# Substitutions in a nanobody directed at a HisA/hisF family protein

The target is a HisA/hisF family protein from Methanobacteriales.

Target sequence: MIIPVLDIKNGEAVSGKSGMRETYKPLKTVFTDSSDPLKIAVSLKDAGAQRMYIADLDAIEGKGSNLNVIKEINRIIPVMFDAGANDVRSVAKTLNVASKAIVATETLHSFEDLDEIFESFEKDKLIVSIDIKNNHILSKYMDTNFDTLINKIADLKPDEIILLDISRVGTEKGVDQGFIDRLSKVETSIIIGGGIRDEDIDVLSKSSVEKFLVGSALHKGKIRHSFQ

Starting nanobody, numbered sequentially along its chain: QVKLQESGGGLVQPGESLTLSCAVSVRDFDEYMLGWYRQAPGKQREMVASIVTEENTFYLDSVKGRFTVSRDNTKNTVKLQMNSLKPEDTAIYYCNADYLETMFSDGYWGQGTQVTVSS

Computed backbone of the complex, before any changes:
């Protein structure tokens, strides 16, 4: 399953490099002649997309939010939404506009906060996103590692997790198969994201990974796999 | 001007019940997440319960099964039904209304109502 990715800034779908705010530009996509997130969502649904991943860059950066746009899109196609939600209050607001709330290791303050979230909401409404760069867990507020995180996932038993930004920078294979194998033992569905190309889908499908977040390569028309 | 007015606090014995109510003077009440917070002397304020819809509620672990939050969008009120009260529930209880279209905001606060459970 291919899950289209959108980043939203100031009510518009955008493309750019992470952490380079001045580099974000209106998204150019093969699916429509517009960077309007709602028009893009309609075109993706018409092309066969079953779900969408959407990041609200304004909310994540603390500059505002685009919640009304997300609510409109979610009426068309189920949205898994990253707005930087990190506590019960922000998860509740996320679930008011989207089908699933993403709780990312990057913005999470503590594992105690994650426990409270999982005690407060149904598991089928939550997705834990593990943000990885150069084989390290990305977190603004936590000093954690793969072993600690895997034990936490084993305790929570989320229905779905995202491994995001699995990069080849600093590795020869790009994907840590050992980490995927360990997570596969925790009865959870793994979604792989971060620079995914068409050939990566072929390789990763051999590892029992069936769900992929695809952004740039999809919008450039470089993905031959079906959305299903 | 937005005003939140709590009522229903008081002094009770352990095991008794109270119903807190908050009247919220906002124009678009259904666009707010409503909540109840409490602060005991010398402690930090903590969220006790919140509600967006009947399907989107939160409860503090120590009050689950004893407290029930509800809202009436026709009367612009939020209620906290507090059953099986314990001395540990003694605090000032605050109503909060927080705009749903803003992901990270503090919202509007009432002045609080005292709940005292005898030891």
């Amino acid at each position: 399953m291919i899950i289209p990715v959108l980043d939203i800034k100031n009510g518009e779908a955008v493309s750019g490099k992470s952490g380079m705010r001045e580099t974000y530009k209106p998204l150019k996509t093969v699916f429509t002649d517009s960077s309007d997130p709602l028009k893009i969502a309609v075109s993706l649904k018409d092309a066969g997309a079953q779900r969408m991943y959407i990041a609200d860059l304004d909310a994540i950066e603390g500059k505002g939010s685009n919640l009304n746009v997300i609510k409109e899109i979610n009426r068309i196609i189920p949205v898994m939404f990253d707005a930087g939600a990190n506590d019960v209050r922000s998860v509740a607001k996320t679930l008011n506009v989207a089908s699933k709330a993403i709780v990312a290791t990057e913005t999470l303050h503590s594992f105690e906060d994650l426990d409270e979230i999982f005690e407060s909401f149904e598991k089928d409404k939550l997705i834990v996103s593990i943000d990885i760069k150069n084989n390290h867990i990305l977190s603004k507020y936590m000093d954690t590692n793969f072993d600690t995180l895997i034990n936490k996932i084993a305790d929570l038993k989320p229905d779905e997790i995202i491994l995001l930004d699995i990069s080849r920078v600093g590795t020869e294979k790009g994907v840590d198969q050992g980490f995927i194998d360990r997570l596969s033992k925790v009865e959870t569905s793994i979604i792989i994201g971060g620079g995914i190309r068409d050939e990566d889908i072929d390789v990763l499908s051999k590892s029992s990974v069936e769900k992929f977040l695809v952004g740039s390569a999809l919008h450039k028309g470089k993905i031959r796999h079906s959305f299903q | 001007q937005v005003k939140l007015q709590e009522s229903g606090g008081g002094l009770v014995q352990p095991g008794e019940s109270l119903t807190l109510s908050c009247a919220v003077s906002v124009r678009d009440f259904d666009e707010y997440m409503l909540g109840w917070y409490r602060q005991a002397p010398g402690k930090q304020r903590e969220m006790v319960a919140s509600i967006v819809t009947e399907e989107n509620t939160f409860y503090l672990d120590s009050v689950k099964g004893r407290f029930t939050v509800s809202r009436d969008n026709t009367k612009n009120t939020v209620k906290l039904q507090m059953n099986s009260l314990k001395p540990e529930d003694t605090a000032i209880y605050y109503c909060n209304a927080d705009y749903l279209e803003t992901m990270f905001s503090d919202g509007y606060w009432g002045q609080g109502t005292q709940v005292t459970v005898s030891s």

Every structure and outcome here is a computed view of the interface, not a laboratory measurement.

## Contacts around target residues 89 to 96

The first mutant makes the substitution L100Y in the starting design, which serves as the template. L100, in the binder's CDR3, rests against target N96. Carrying L100Y, the predicted complex appears far less stable than the template. The mutant cannot be placed reliably on the target, so its contacts are unknown. The longer, more rigid tyrosine may fit poorly where leucine sits, and L100 stays.

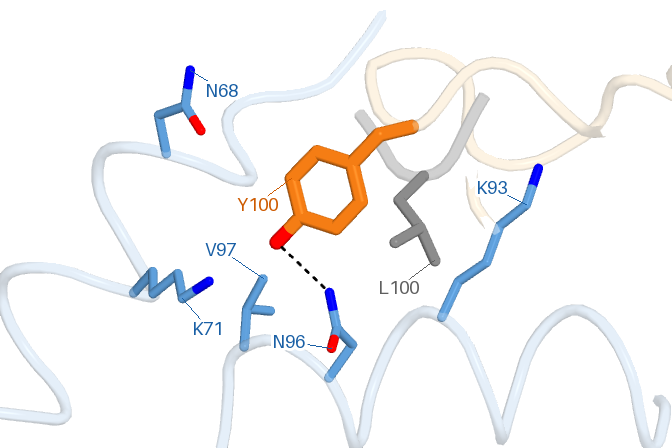
L100Y near target K93, N96 and V97, with the old side chain in gray, the new one in orange and target residues in blue. Each close-up shows one of several predicted models, with close polar atoms joined by dashes; the text counts only contacts that most of the models share.

N56D alters a CDR2 asparagine that touches target A92 and hydrogen bonds to its backbone. This binder is predicted to bind much more weakly than the template, and no dependable pose emerges. Aspartate has nearly the shape of asparagine, but it cannot donate a hydrogen bond to a backbone carbonyl and it brings a negative charge. Either difference could explain the loss.

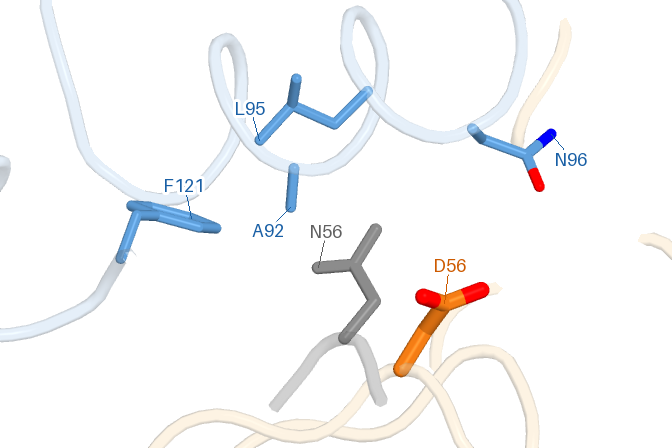
N56D beside target A92, L95, N96 and F121.

D98S replaces a CDR3 aspartate that forms salt bridges with target R89 and K93. Introduce it, and the result is a decline in predicted binding. Serine hydrogen bonds to K93, but both salt bridges are gone. Binder M47 also loses target R89, and binder S105 loses its bond to K93, while binder D61 gains a backbone hydrogen bond with target E119. A neutral hydroxyl is probably a poor replacement for a carboxylate between two positive charges, and the template keeps D98.

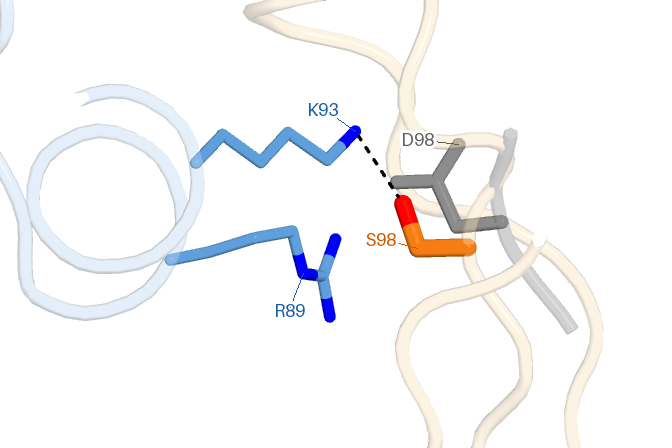
D98S with target R89 and K93.

## The CDR2 and CDR3 surfaces together

N56H/F58W/D98L changes the binder's asparagine at target A92, its phenylalanine against target V88 and S120, and its salt-bridging aspartate. With these substitutions, the modelled complex looks far less stable than the template and has no trustworthy pose. Leucine cannot pair with the target's positive charges, and the larger CDR2 rings may crowd the surface, but the effects cannot be separated. None is retained.

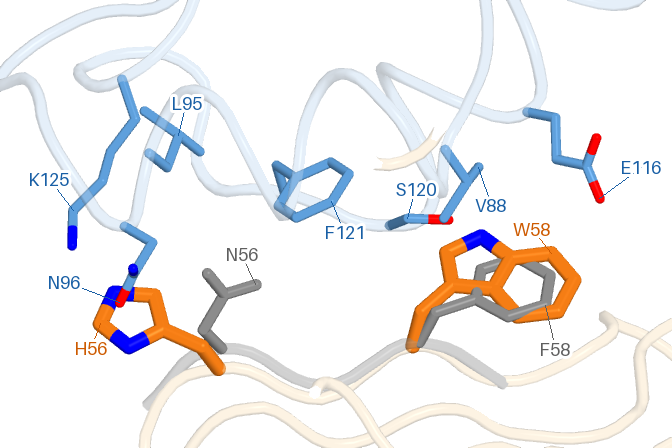
F58W and N56H, with the mutant laid onto the earlier design's pose, near target V88, L95, S120 and F121.

N56R/Y99N/T102S alters the same CDR2 asparagine along with two CDR3 residues whose backbones hydrogen bond to target K93. This binder is expected to bind more weakly than the template, which stays unchanged. R56 only grazes target L95, F121 and E122, and N99 loses its bond to K93, although S102 keeps its own. Binder F104 and S105 gain contacts, while binder M33, M47 and V52 lose some. The binder seems to settle into a less favorable position, though no single substitution can be blamed.

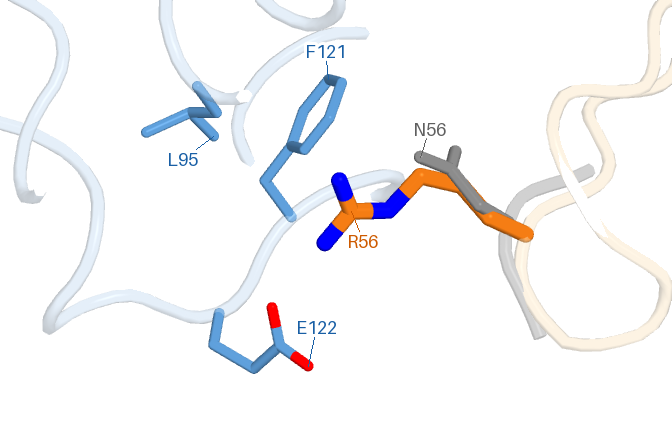
N56R near target L95, F121 and E122, with the old binder laid onto the new pose.

## The CDR3 loop and its neighbors

D106P changes a CDR3 residue that hydrogen bonds to target R89 through its backbone. Introducing proline brings an improvement in predicted binding, and this mutant becomes the template.

The backbone bond survives while its surroundings rearrange. Binder Y37 now leans on target R89 instead of hydrogen bonding to it, and the binder's own N96 loses its bond to that arginine. In the framework, M47 shifts from R89 to target S120, and D61 gains a backbone hydrogen bond with target E119. Because proline restricts the backbone, it may hold the loop in a shape suited to binding. The aspartate it replaces has no salt bridge to lose, unlike D98.

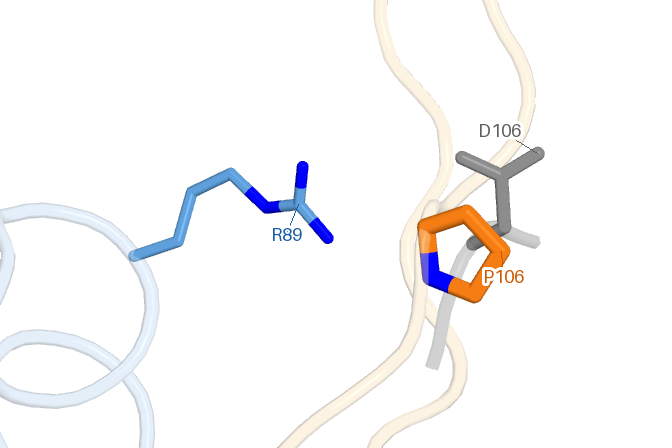
D106P next to target R89.

D28G/V52L/F104H spans all three binder loops. D28 has no steady contact with the target, V52 lies against target N96, and F104 covers target G84 and S90. With this set, the computed complex appears much less stable than the template, and the binder finds no reliable position. Glycine may loosen CDR1, leucine may crowd the valine's site, or histidine may be too polar to replace phenylalanine. The combination cannot distinguish these explanations and is dropped.

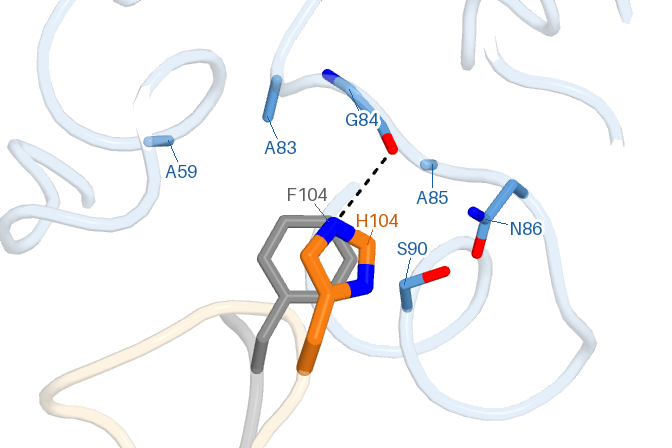
F104H among target A59, G84, N86 and S90.

D98G/S105Y/G107H lies entirely within CDR3. In the template, D98 pairs with target R89 and K93, the S105 backbone bonds to R89, and G107 just brushes that arginine. The mutant is predicted to bind far more weakly than the template and is set aside without a credible pose. Loss of the salt bridges is a plausible contributor, given D98S, and two rings in place of small residues could also distort the loop.

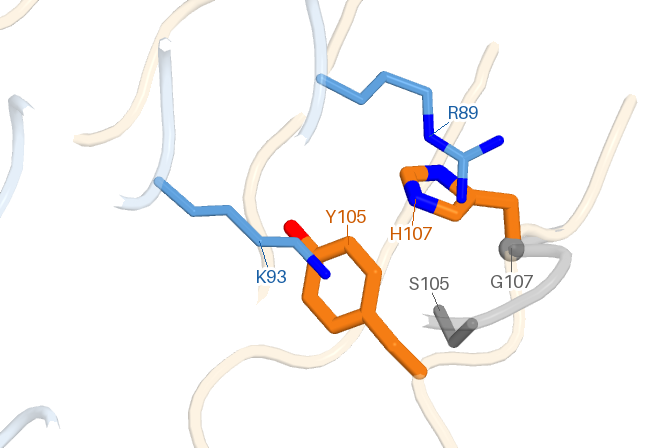
S105Y and G107H near target R89 and K93, with the mutant laid onto the earlier design's pose.

## Positions flanking target A92 and K93

Y99L changes a CDR3 residue that holds target K93 through a backbone hydrogen bond. Make this substitution, and predicted binding declines, so the template is unchanged. L99 preserves the bond, and the only contact lost is elsewhere, between binder M47 and target S120. The local contacts do not explain the result.

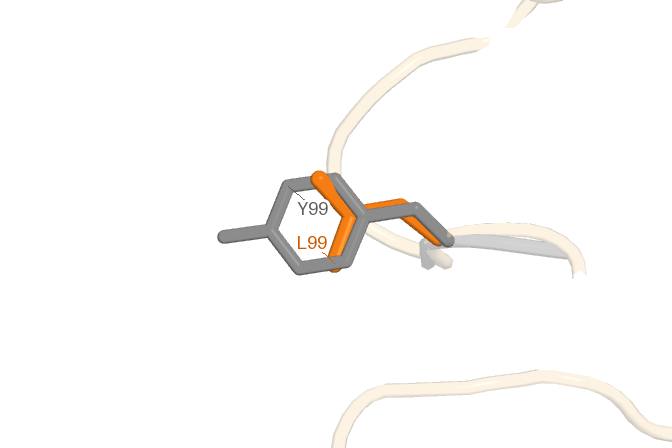
Y99L, with no target residue close enough to be drawn.

M33L/N56Q/Y99L combines that substitution with changes in CDR1 and CDR2. In the current template, M33 lies against target R89, A92 and K93, and N56 hydrogen bonds to target N96. Carrying all three, the predicted complex appears more stable than the template. This mutant, which also retains D106P, becomes the new template.

L33 touches the same residues as methionine, L99 keeps its backbone bond, and Q56 now hydrogen bonds to the backbone of target L95. Binder L100 also regains its contact with target N96. Leucine may fill the space at position 33 with less flexibility to lose, while glutamine offers the same amide as asparagine with a longer reach. Since Y99L alone is unfavorable, the gain presumably depends on one or both of its partners, but neither is tested alone.

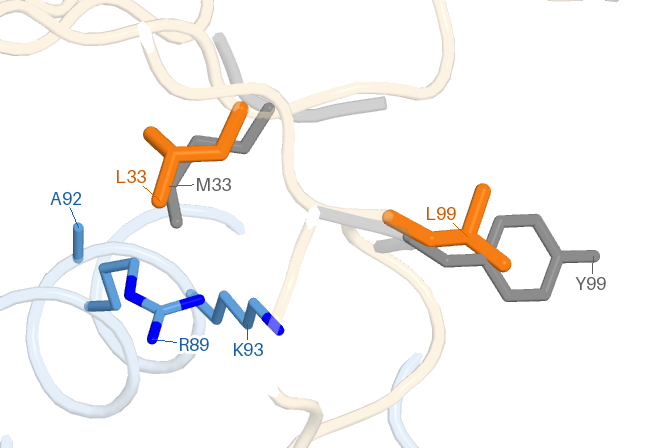
M33L and Y99L with target R89, A92 and K93.

## CDR3 from target L67 to R89

M103I alters a CDR3 methionine nestled among target L67, A83, S90 and K93. This binder is predicted to bind about as strongly as the template, which keeps methionine. Isoleucine reaches the same target residues, suggesting that the site accepts a nonpolar side chain of similar size whether it is straight or branched.

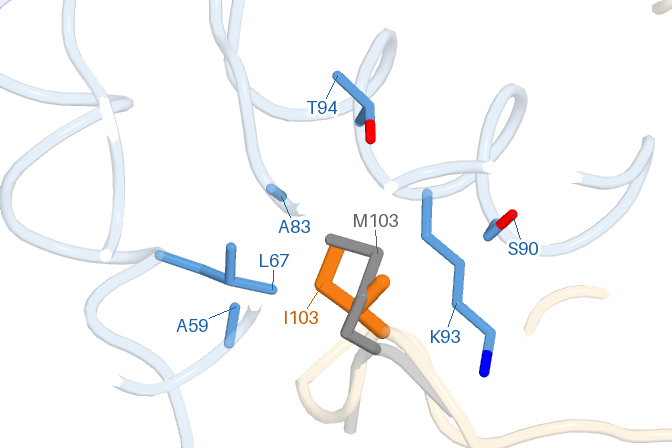
M103I among target L67, A83, S90 and K93.

M103N places an amide in that same site. The result is a steep decline in predicted binding, and methionine again stays. No reliable pose is available, but the comparison with isoleucine suggests a reason. Asparagine is short and polar, so it would probably give up hydrogen bonds to water without finding good partners beside target L67 and A83.

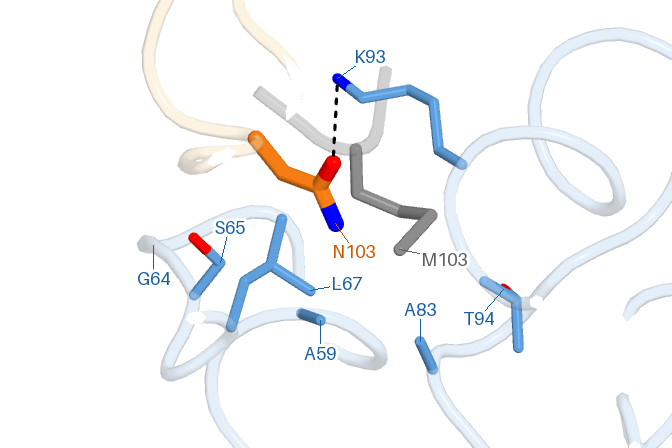
M103N near target S65, L67, A83 and K93.

S105Y, now on its own, enlarges the CDR3 serine whose backbone bonds to target R89. With tyrosine here, the modelled complex appears far less stable than the template, and the substitution is not kept. Y105 loses the bond and only skims target K93, while binder L33 loses contact with both R89 and K93. The ring seems too bulky for the loop to sit as before, and the disturbance may spread to CDR1.

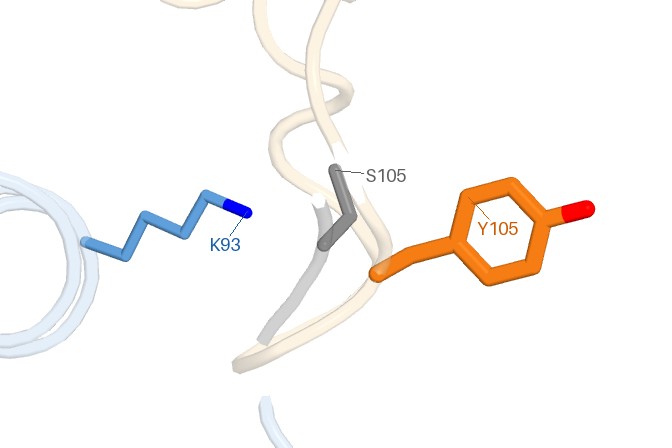
S105Y beside target K93.

N96F/D98N/F104L changes the binder's N96, which lightly touches target R89, along with the salt-bridging D98 and the F104 ring over target G84 and S90. This binder is expected to bind much more weakly than the template, and it cannot be positioned with confidence. Removing the charge at 98, adding bulk at 96 and losing the ring at 104 could each contribute, but their shares are unknown.

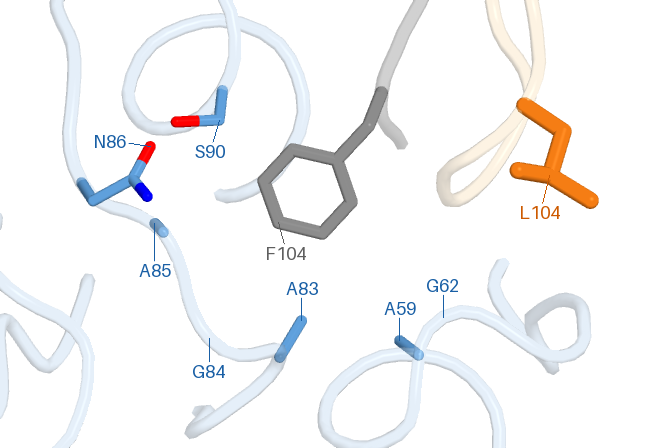
F104L near target A59, G84 and S90, with the mutant laid onto the earlier design's pose.

## The whole interface

The best design overall carries M33L/N56Q/Y99L/D106P. Its interface is modelled with confidence, and its predicted binding is far better than that of the starting nanobody.

Final sequence: QVKLQESGGGLVQPGESLTLSCAVSVRDFDEYLLGWYRQAPGKQREMVASIVTEEQTFYLDSVKGRFTVSRDNTKNTVKLQMNSLKPEDTAIYYCNADLLETMFSPGYWGQGTQVTVSS

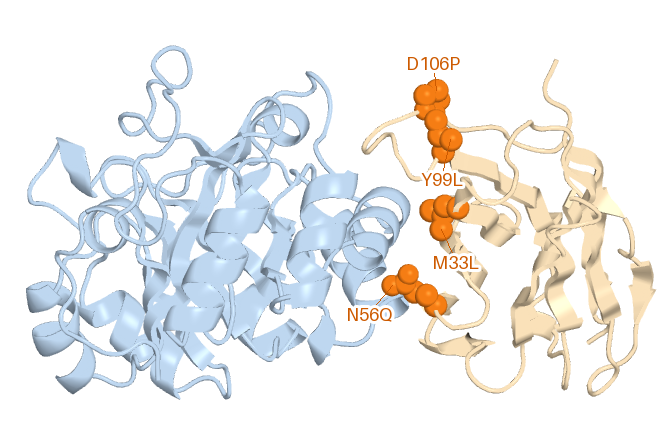
The final complex, with the target in pale blue, the binder in pale orange and side chains that differ from the start as orange spheres.

The predictions favor a binder built around target R89 and K93. A negative side chain at binder position 98 pairs with both, the backbone at 99, 102, 105 and 106 supplies hydrogen bonds, and a nonpolar residue at 33 lies alongside. Proline is favored over aspartate at 106. Position 103 calls for a hydrophobic side chain such as methionine or isoleucine, next to F104 over target G84 and S90.

Farther out, the favored design offers an amide at 56 to the backbone of target L95, sets F58 against target A92, L95 and F121, and meets target E119 and E122 with framework D61 and K64. L33, Q56 and L99 are supported only as a set, and the two phenylalanines are never varied alone. The predictions argue against neutralizing D98 and against placing aspartate at 56, a small polar residue at 103, or tyrosine at 100 or 105.